# Design review: a minibinder against a GP-PDE domain-containing protein

The target is a GP-PDE domain-containing protein: MILIAHRGNINGPNIMDENKPSYIEDAIDQGYDVEIDVWLLDGKYYLGHDEPSYVVGLEFLGMKSLWIHCKNYEALQDLSQRDLNVFFHTDEDYVLTSKNYIWAYPGKLGNKHTICVMPEWGDYSIDGFAGVCSDYIGDYK

The starting binder is: QLSREERVRSHARALRSFEAKAEFGGEEPLSDEELRYLEYLFERAGIRDPAERERIIRGLAGPEAESAFREVQRRAI

Co-folded model of the target and the binder:
């Protein structure tokens, strides 16, 4: 089962360090995949959920453990053409990633190709999923 | 102060209450439990402006409850 640290969080939300490059690297060093939020603005890549916060380069984004939530169309357009695992925010309950995983909103049915997102929001079962994305991903280890 | 496990169960109950309001047209005031879950989601979504929070809370108490709830949840992920 793939264990994905939401914004780099392992043991709960961390507003100060979420999406910070070193925080993400630390989660990878502990053996987790990591979901990150990425913007492309004026030719530069930034991490950050609410707004672009931390500039990064393509070398950082090229790490194999990353699940890249593109925050704007420019990021999607550019990063989807690369050998990266990317997806884009939609109004739908299911989102396809560029590596053929289904990113499923909390409480939705899934299979061995689906990522269960934020199961702690409704105490949802993770049985039968390919992976889990959580702010408390340490509980699934 | 609630333990992590108690908070998870409380959020699950509040979520099911919002889903019921969305399906059956909820017009009742939000409970304390629903407000706590909504405040948690506001923090996760970065929704800090009091006027924006009030607009969303009003939507959750009216005929647009489903869309208001889904907007906050999507922004929190």
């Amino acid at each position: 089962m793939i264990l994905i640290a939401h914004r780099g969080n392992i043991n709960g939300p961390n507003i100060m360090d979420e999406n910070k490059p070193s925080y993400i690297e630390d989660a990878i060093d502990q053996g987790y995949d990591v979901e990150i939020d990425v913007w492309l603005l004026d030719g530069k890549y930034y991490l950050g959920h609410d707004e672009p916060s931390y500039v990064v380069g393509l070398e950082f984004l090229g790490m194999k453990s990353l699940w890249i939530h593109c925050k704007n169309y420019e990021a999607l357009q550019d990063l989807s053409q690369r050998d990266l695992n990317v997806f884009f925010h939609t109004d739908e309950d299911y989102v396809l990633t560029s590596k053929n995983y289904i990113w499923a909103y909390p409480g939705k049915l899934g299979n061995k190709h689906t990522i269960c997102v934020m199961p702690e929001w409704g105490d949802y079962s993770i049985d039968g999923f390919a992976g889990v994305c959580s702010d408390y991903i340490g509980d699934y280890k | 102060q609630l333990s992590r496990e108690e908070r998870v169960r409380s959020h699950a109950r509040a979520l099911r209450s919002f889903e019921a309001k969305a399906e059956f047209g909820g017009e009742e005031p939000l409970s304390d439990e629903e407000l706590r879950y909504l405040e948690y989601l506001f923090e996760r979504a970065g929704i800090r402006d009091p006027a924006e929070r009030e607009r969303i809370i009003r939507g959750l108490a009216g005929p647009e409850a489903e869309s208001a709830f889904r907007e906050v949840q999507r922004r929190a992920i």

Nothing here is measured; every structure and every outcome is a computed prediction.

## Helix 4 beside target R7 and W121

According to the prediction, A76L, in the binder's helix 4, makes the binder worse at holding the target. A76 hydrogen-bonds through its backbone to target R7 and rests against target W121. With leucine there, the binder cannot be placed reliably, so no new contacts can be read. A shortage of room is a plausible cause. The starting design remains the incumbent, the best design so far.

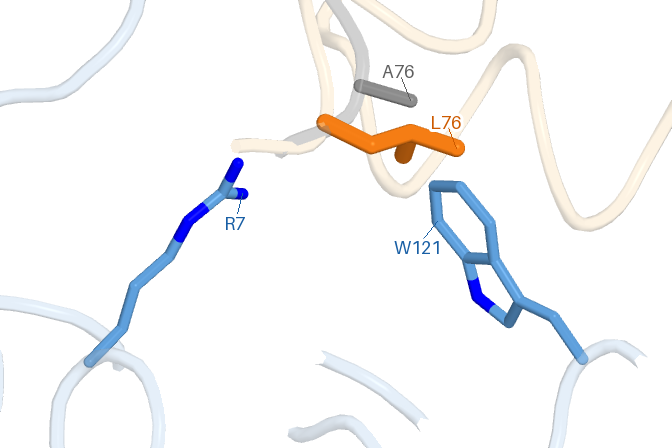
A76L beside target R7 and W121, with the old side chain gray, the new one orange and target residues blue. Each close-up shows one of several predicted models, with close polar atoms joined by dashes; some don't hold up in repeat predictions, and the text doesn't count them.

A76Y, at the same position, is flagged for a large drop in predicted affinity. The alanine's contacts with target R7 and W121 again give way to an uncertain binding arrangement. Tyrosine is bulkier than leucine and costs more, which suggests a limit on size. The alanine stays.

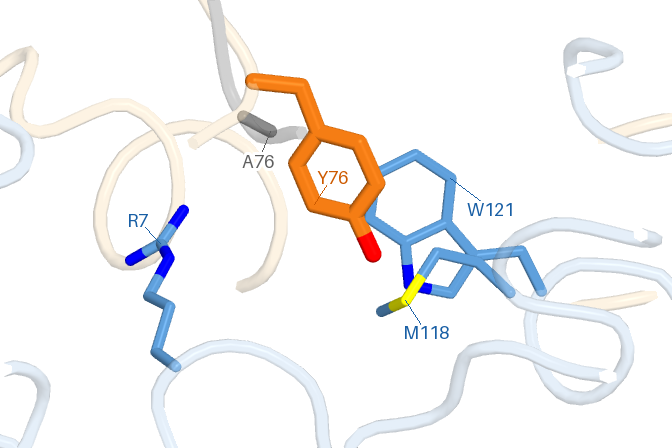
A76Y laid onto the earlier design's pose, with target R7, M118 and W121.

I'd call Q73I, a turn earlier in helix 4, a predicted winner for binding the target. The glutamine lies against target W121 alone, whereas isoleucine also reaches Y105 and P106. Binder R74 and I77 give up their own contacts with Y105. A compact nonpolar side chain probably suits this cluster of rings better than a polar amide does. The variant becomes the incumbent.

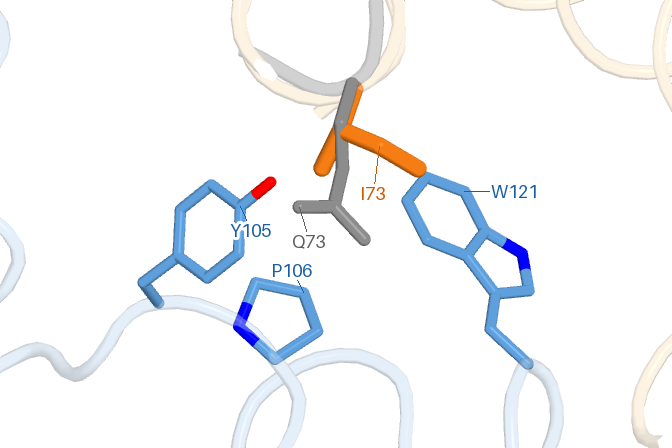
Q73I with target Y105, P106 and W121.

## Charged positions on helices 1 and 2

A note on E43I, in helix 2: it leaves predicted affinity about where it is. The glutamate has no lasting contact with the target, while isoleucine meets target I15. Pairing two aliphatic side chains is chemically reasonable, but this contact seems too peripheral to matter. The replacement is not carried forward.

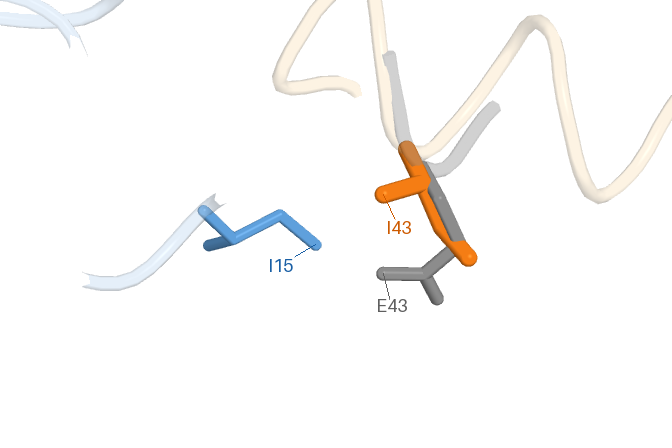
E43I with target I15.

Introducing R4K into helix 1 keeps the binder's computed affinity roughly level. Arginine forms a salt bridge with target D139 and leans on Y136; lysine retains only the bridge. Elsewhere, binder R74 loses touch with target H89. The positive charge may be the useful feature at position 4, though no uncharged replacement tests that. The incumbent keeps R4.

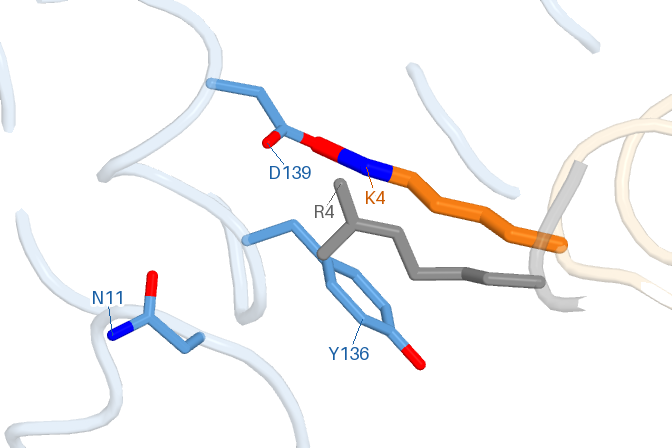
R4K with target N11, Y136 and D139.

Here R44N, in helix 2, sharply lowers predicted binding. The arginine forms salt bridges with target E18 and D135, lies against P13 and hydrogen-bonds through its backbone to R7, despite the nearness of R7's own positive charge. The asparagine variant yields no trustworthy placement on the target. Being short and neutral, asparagine cannot replace the salt bridges, which likely help anchor this helix. R44 is retained.

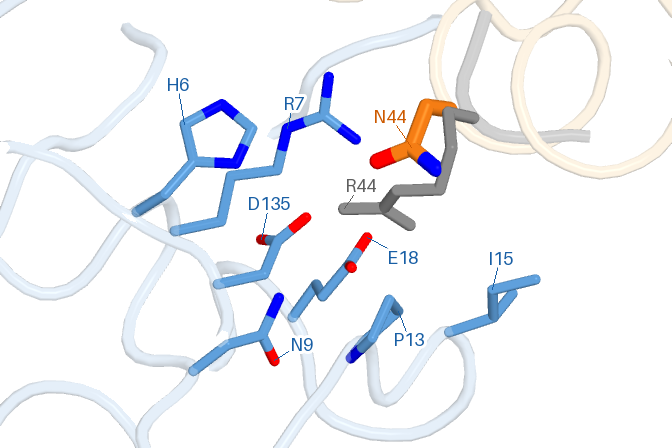
R44N among target residues including R7, P13, E18 and D135.

## The surface around target W121, Y124 and Y136

A76L, now on the incumbent carrying I73, is predicted to loosen the binder's hold on the target. This time the contacts are readable: leucine preserves the backbone hydrogen bond to target R7 and the packing against W121. The losses lie elsewhere, as binder Y40 parts from W121 and binder I73 from target P106. The larger side chain appears to fit only by disturbing its neighbours, and it is set aside.

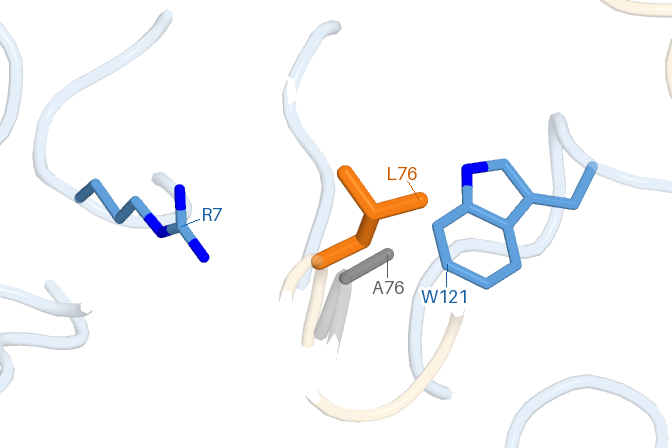
A76L with target R7 and W121.

L15Y, in helix 1, registers a rise in predicted affinity. Leucine touches only target W121. Tyrosine spreads across P106, W121, G122 and Y124, and adds a hydrogen bond to the P106 backbone. Around it, binder V8 gains contact with target Y136, binder R16 with Y124 and binder I77 with Y105, while binder Y40 leaves W121 and I73 leaves P106. The broad ring with its polar tip probably covers enough new surface to outweigh those losses. Y15 joins I73 in the incumbent.

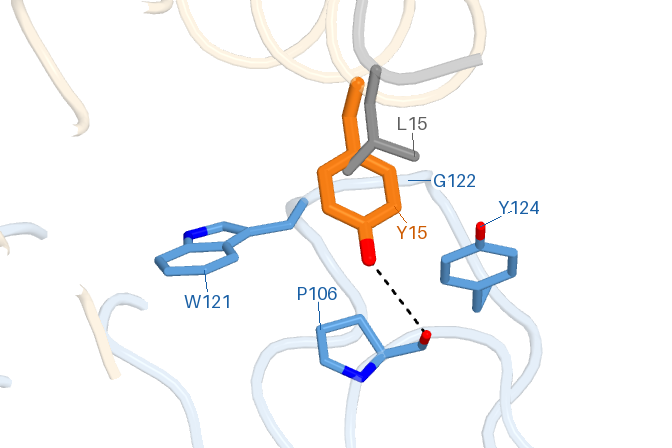
L15Y with target P106, W121, G122 and Y124.

I'd count E19D, a turn further along helix 1, as a loss for predicted binding. Glutamate hydrogen-bonds to target Y124, but aspartate only grazes it. The charge is the same and the side chain is one methylene shorter, so reach is the likely issue: the carboxylate has to arrive close to its partner. E19 stays.

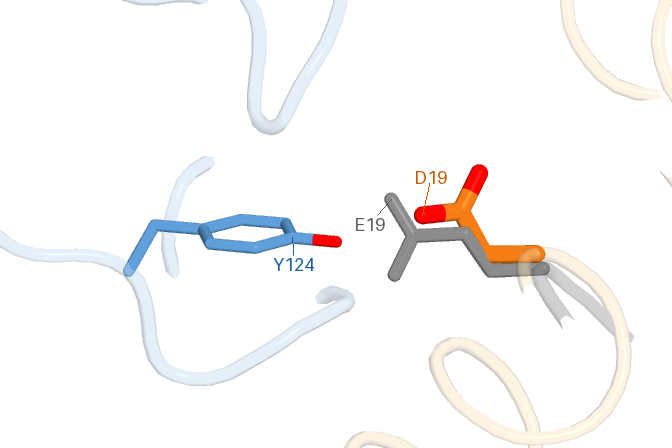
E19D with target Y124.

As for V8L, earlier in helix 1, it improves modelled affinity for the target. Both valine and leucine sit against target Y136, so the contacts alone do not explain the gain. The longer leucine may fit the ring more snugly, and it generally favors a helix more than β-branched valine does. L8 is carried forward with Y15 and I73.

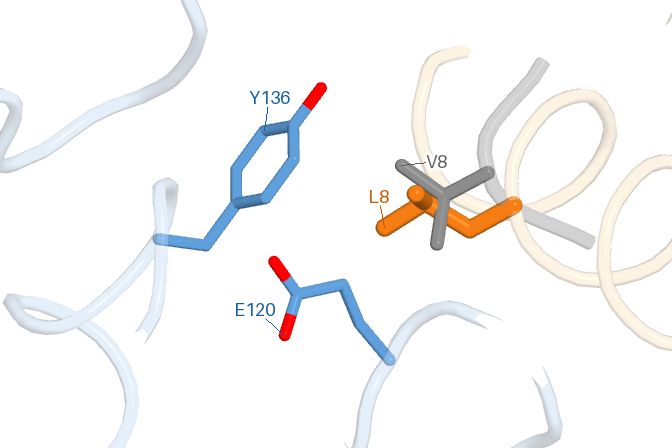
V8L with target E120 and Y136.

## Helices 1 and 4 against the target's loops

Putting R74Y into helix 4 leaves expected affinity essentially unchanged. The arginine lies along target D91, and tyrosine covers both T90 and D91. Trading a positive side chain beside an acid for slightly wider packing may be an even exchange, or the position may simply contribute little. The incumbent keeps R74.

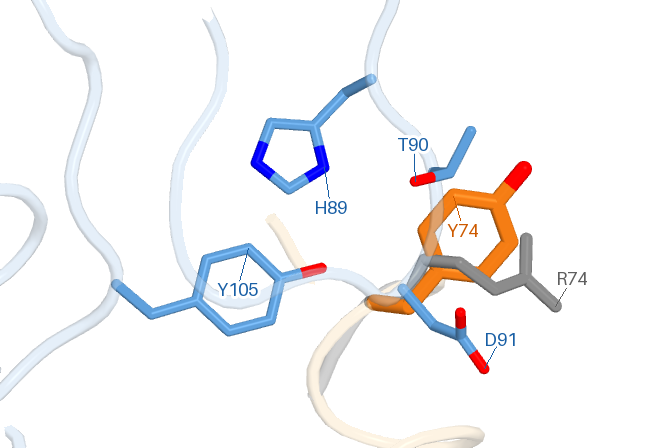
R74Y with target H89, T90, D91 and Y105.

Here H11W, in helix 1, lowers predicted binding. Histidine makes only glancing contact with target W121, whereas tryptophan settles against Y136. Binder L8 also gains contact with target E120, binder Y15 a hydrogen bond to the P106 backbone, and binder Y40 one to W121. That Y15 bond is absent from the incumbent, so it evidently comes and goes between models. These apparent gains do not account for the poorer result, and H11 stays.

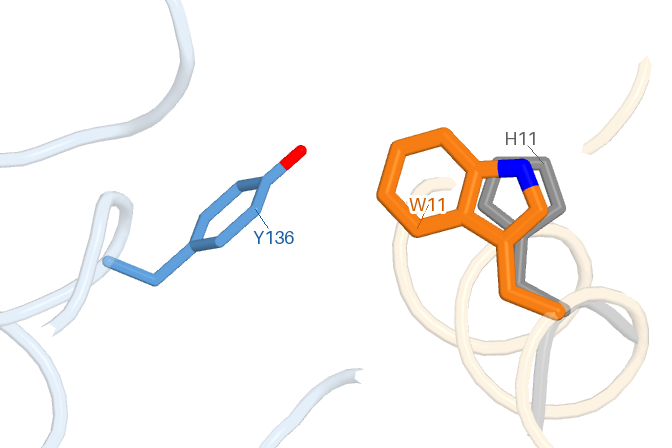
H11W with target Y136.

According to the prediction, Y15I makes the binder far worse at holding the target. From helix 1, the tyrosine spans target P106, W121, G122 and Y124; isoleucine reaches only W121. Binder I77 also loses target Y105, and new contacts from binder L8 to target E120 and from binder Y40 to W121 do not compensate. With both leucine and isoleucine trailing tyrosine, the position seems to need the ring's reach and breadth beyond simple hydrophobicity. Y15 is retained.

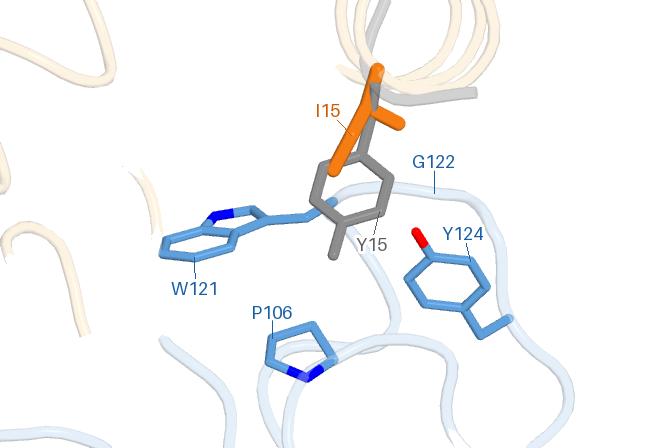
Y15I with target P106, W121, G122 and Y124.

A76Y, made in helix 4 of the present incumbent, is flagged for a steep fall in computed affinity. Tyrosine keeps the alanine's contacts with target R7 and W121, adds packing against H6 and M118, and hydrogen-bonds to D135. However, binder I77 loses its backbone hydrogen bond to R7, binder L41 its contact with W121, and binder Y15 its contact with P106. Bulk at position 76 apparently unseats other parts of the interface, whatever it gains locally. A76 remains.

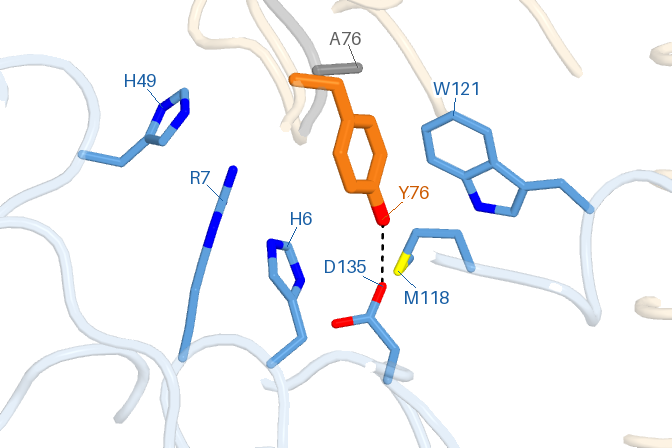
A76Y with target H6, R7, H49, M118, W121 and D135.

I'd call R70K, also in helix 4, neutral for predicted binding. Arginine hydrogen-bonds to the backbone of target D91 and forms a salt bridge with D93, while lysine only brushes those residues. Binder Y15 regains its bond to the target P106 backbone. That may offset the loss, or the arginine's polar contacts may be worth little in competition with water. The incumbent is unchanged.

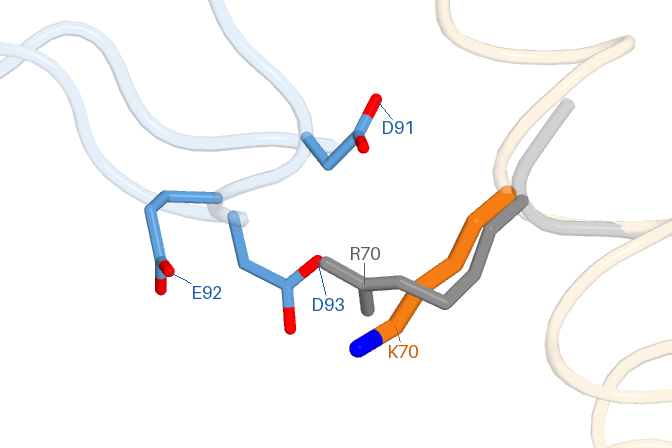
R70K with target D91, E92 and D93.

A note on I73F, a turn along the same helix: it weakens predicted affinity. Isoleucine contacts target Y105 and W121, but phenylalanine keeps only W121. Binder Y15 also loses target P106, binder L41 loses W121, and binder R44 loses its backbone hydrogen bond to R7. Since isoleucine outperforms both glutamine and phenylalanine, the site probably rewards a nonpolar side chain of moderate size. I73 stays.

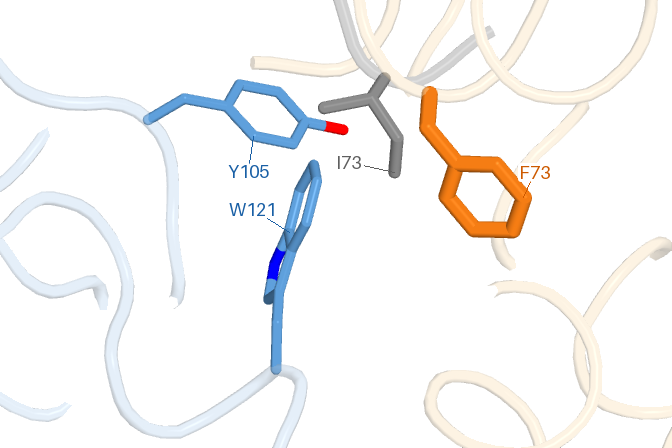
I73F with target Y105 and W121.

## Helix 2 facing target W121, E18 and D135

Introducing Y37M into helix 2 raises the binder's predicted affinity. Tyrosine scarcely reaches target W121, whereas methionine packs against it, and binder Y40 comes back onto the same residue. A flexible, unbranched side chain can plausibly follow the face of the indole where a rigid ring cannot. M37 enters the incumbent.

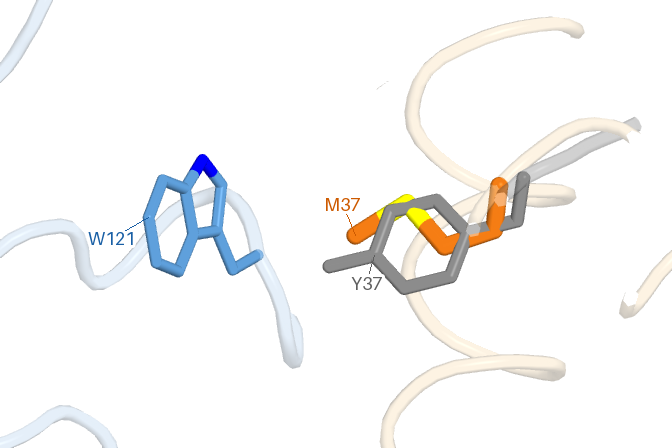
Y37M with target W121.

Here R44D, a charge reversal in helix 2, lowers modelled binding. Aspartate keeps the backbone hydrogen bond to target R7 and turns the like-charge pairing with that residue into a salt bridge. In exchange, it gives up the packing on P13 and puts negative charge near E18 and D135, the arginine's salt-bridge partners. Binder Y40 gains hydrogen bonds to target W121 and D135, while binder I77 loses its backbone bond to R7. Together with R44N, this suggests that pairing with the acids matters more than relieving repulsion from R7. R44 is kept.

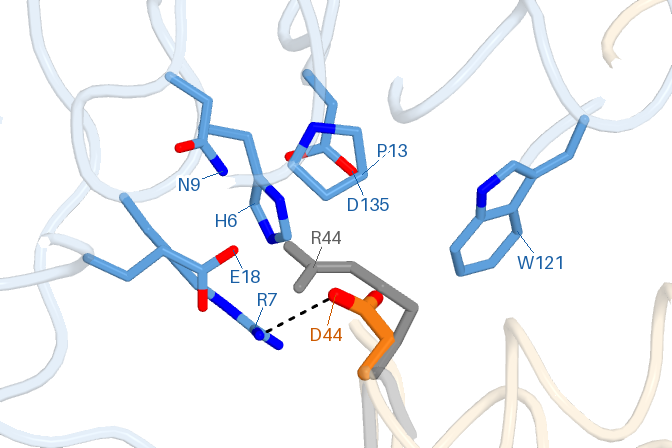
R44D among target residues including R7, P13, E18, W121 and D135.

## The whole interface

The best design overall carries V8L, L15Y, Y37M and Q73I. It is predicted to bind far better than the start, and its interface is modelled with confidence.

Its sequence is: QLSREERLRSHARAYRSFEAKAEFGGEEPLSDEELRMLEYLFERAGIRDPAERERIIRGLAGPEAESAFREVIRRAI

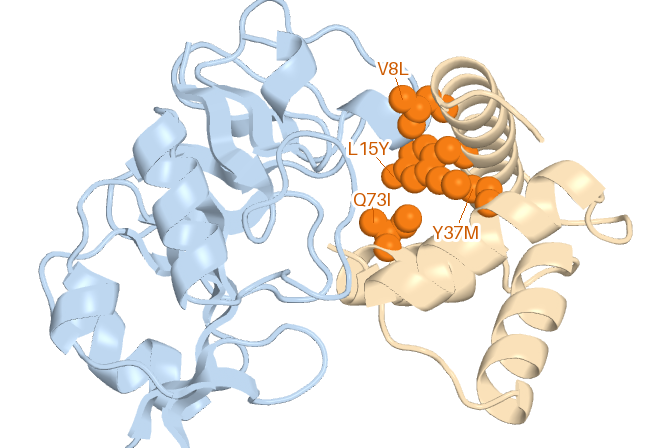
The final complex, with the target pale blue, the binder pale orange and the side chains that differ from the start as orange spheres.

The predictions favor a binder that surrounds target W121 with well-fitted, largely nonpolar side chains, here Y15, M37, Y40, L41, I73, A76 and I77. Shape matters at each of these positions that is varied. Position 15 does best with a tyrosine extending to target P106 and Y124, position 37 with a flexible methionine, and position 73 with a compact isoleucine. Position 76 does best kept small, where the binder's terminal backbone hydrogen-bonds to target H6, R7 and H49. Beside this core, leucine is preferred to valine at position 8, against target Y136.

Among polar contacts, the predictions favor a long, positive side chain at binder position 44 to pair with target E18 and D135, and a glutamate at 19 long enough to reach Y124. Binder positions 4, 43, 70 and 74 each tolerate the one replacement tried, without benefit. The changes to avoid are bulk at 76, a large ring at 73, tryptophan at 11, an aliphatic residue at 15, a shorter acid at 19, and a short neutral or acidic residue at 44. Extra contacts alone are a poor guide to predicted affinity for this target, so each replacement is best judged together with what its neighbours keep or lose.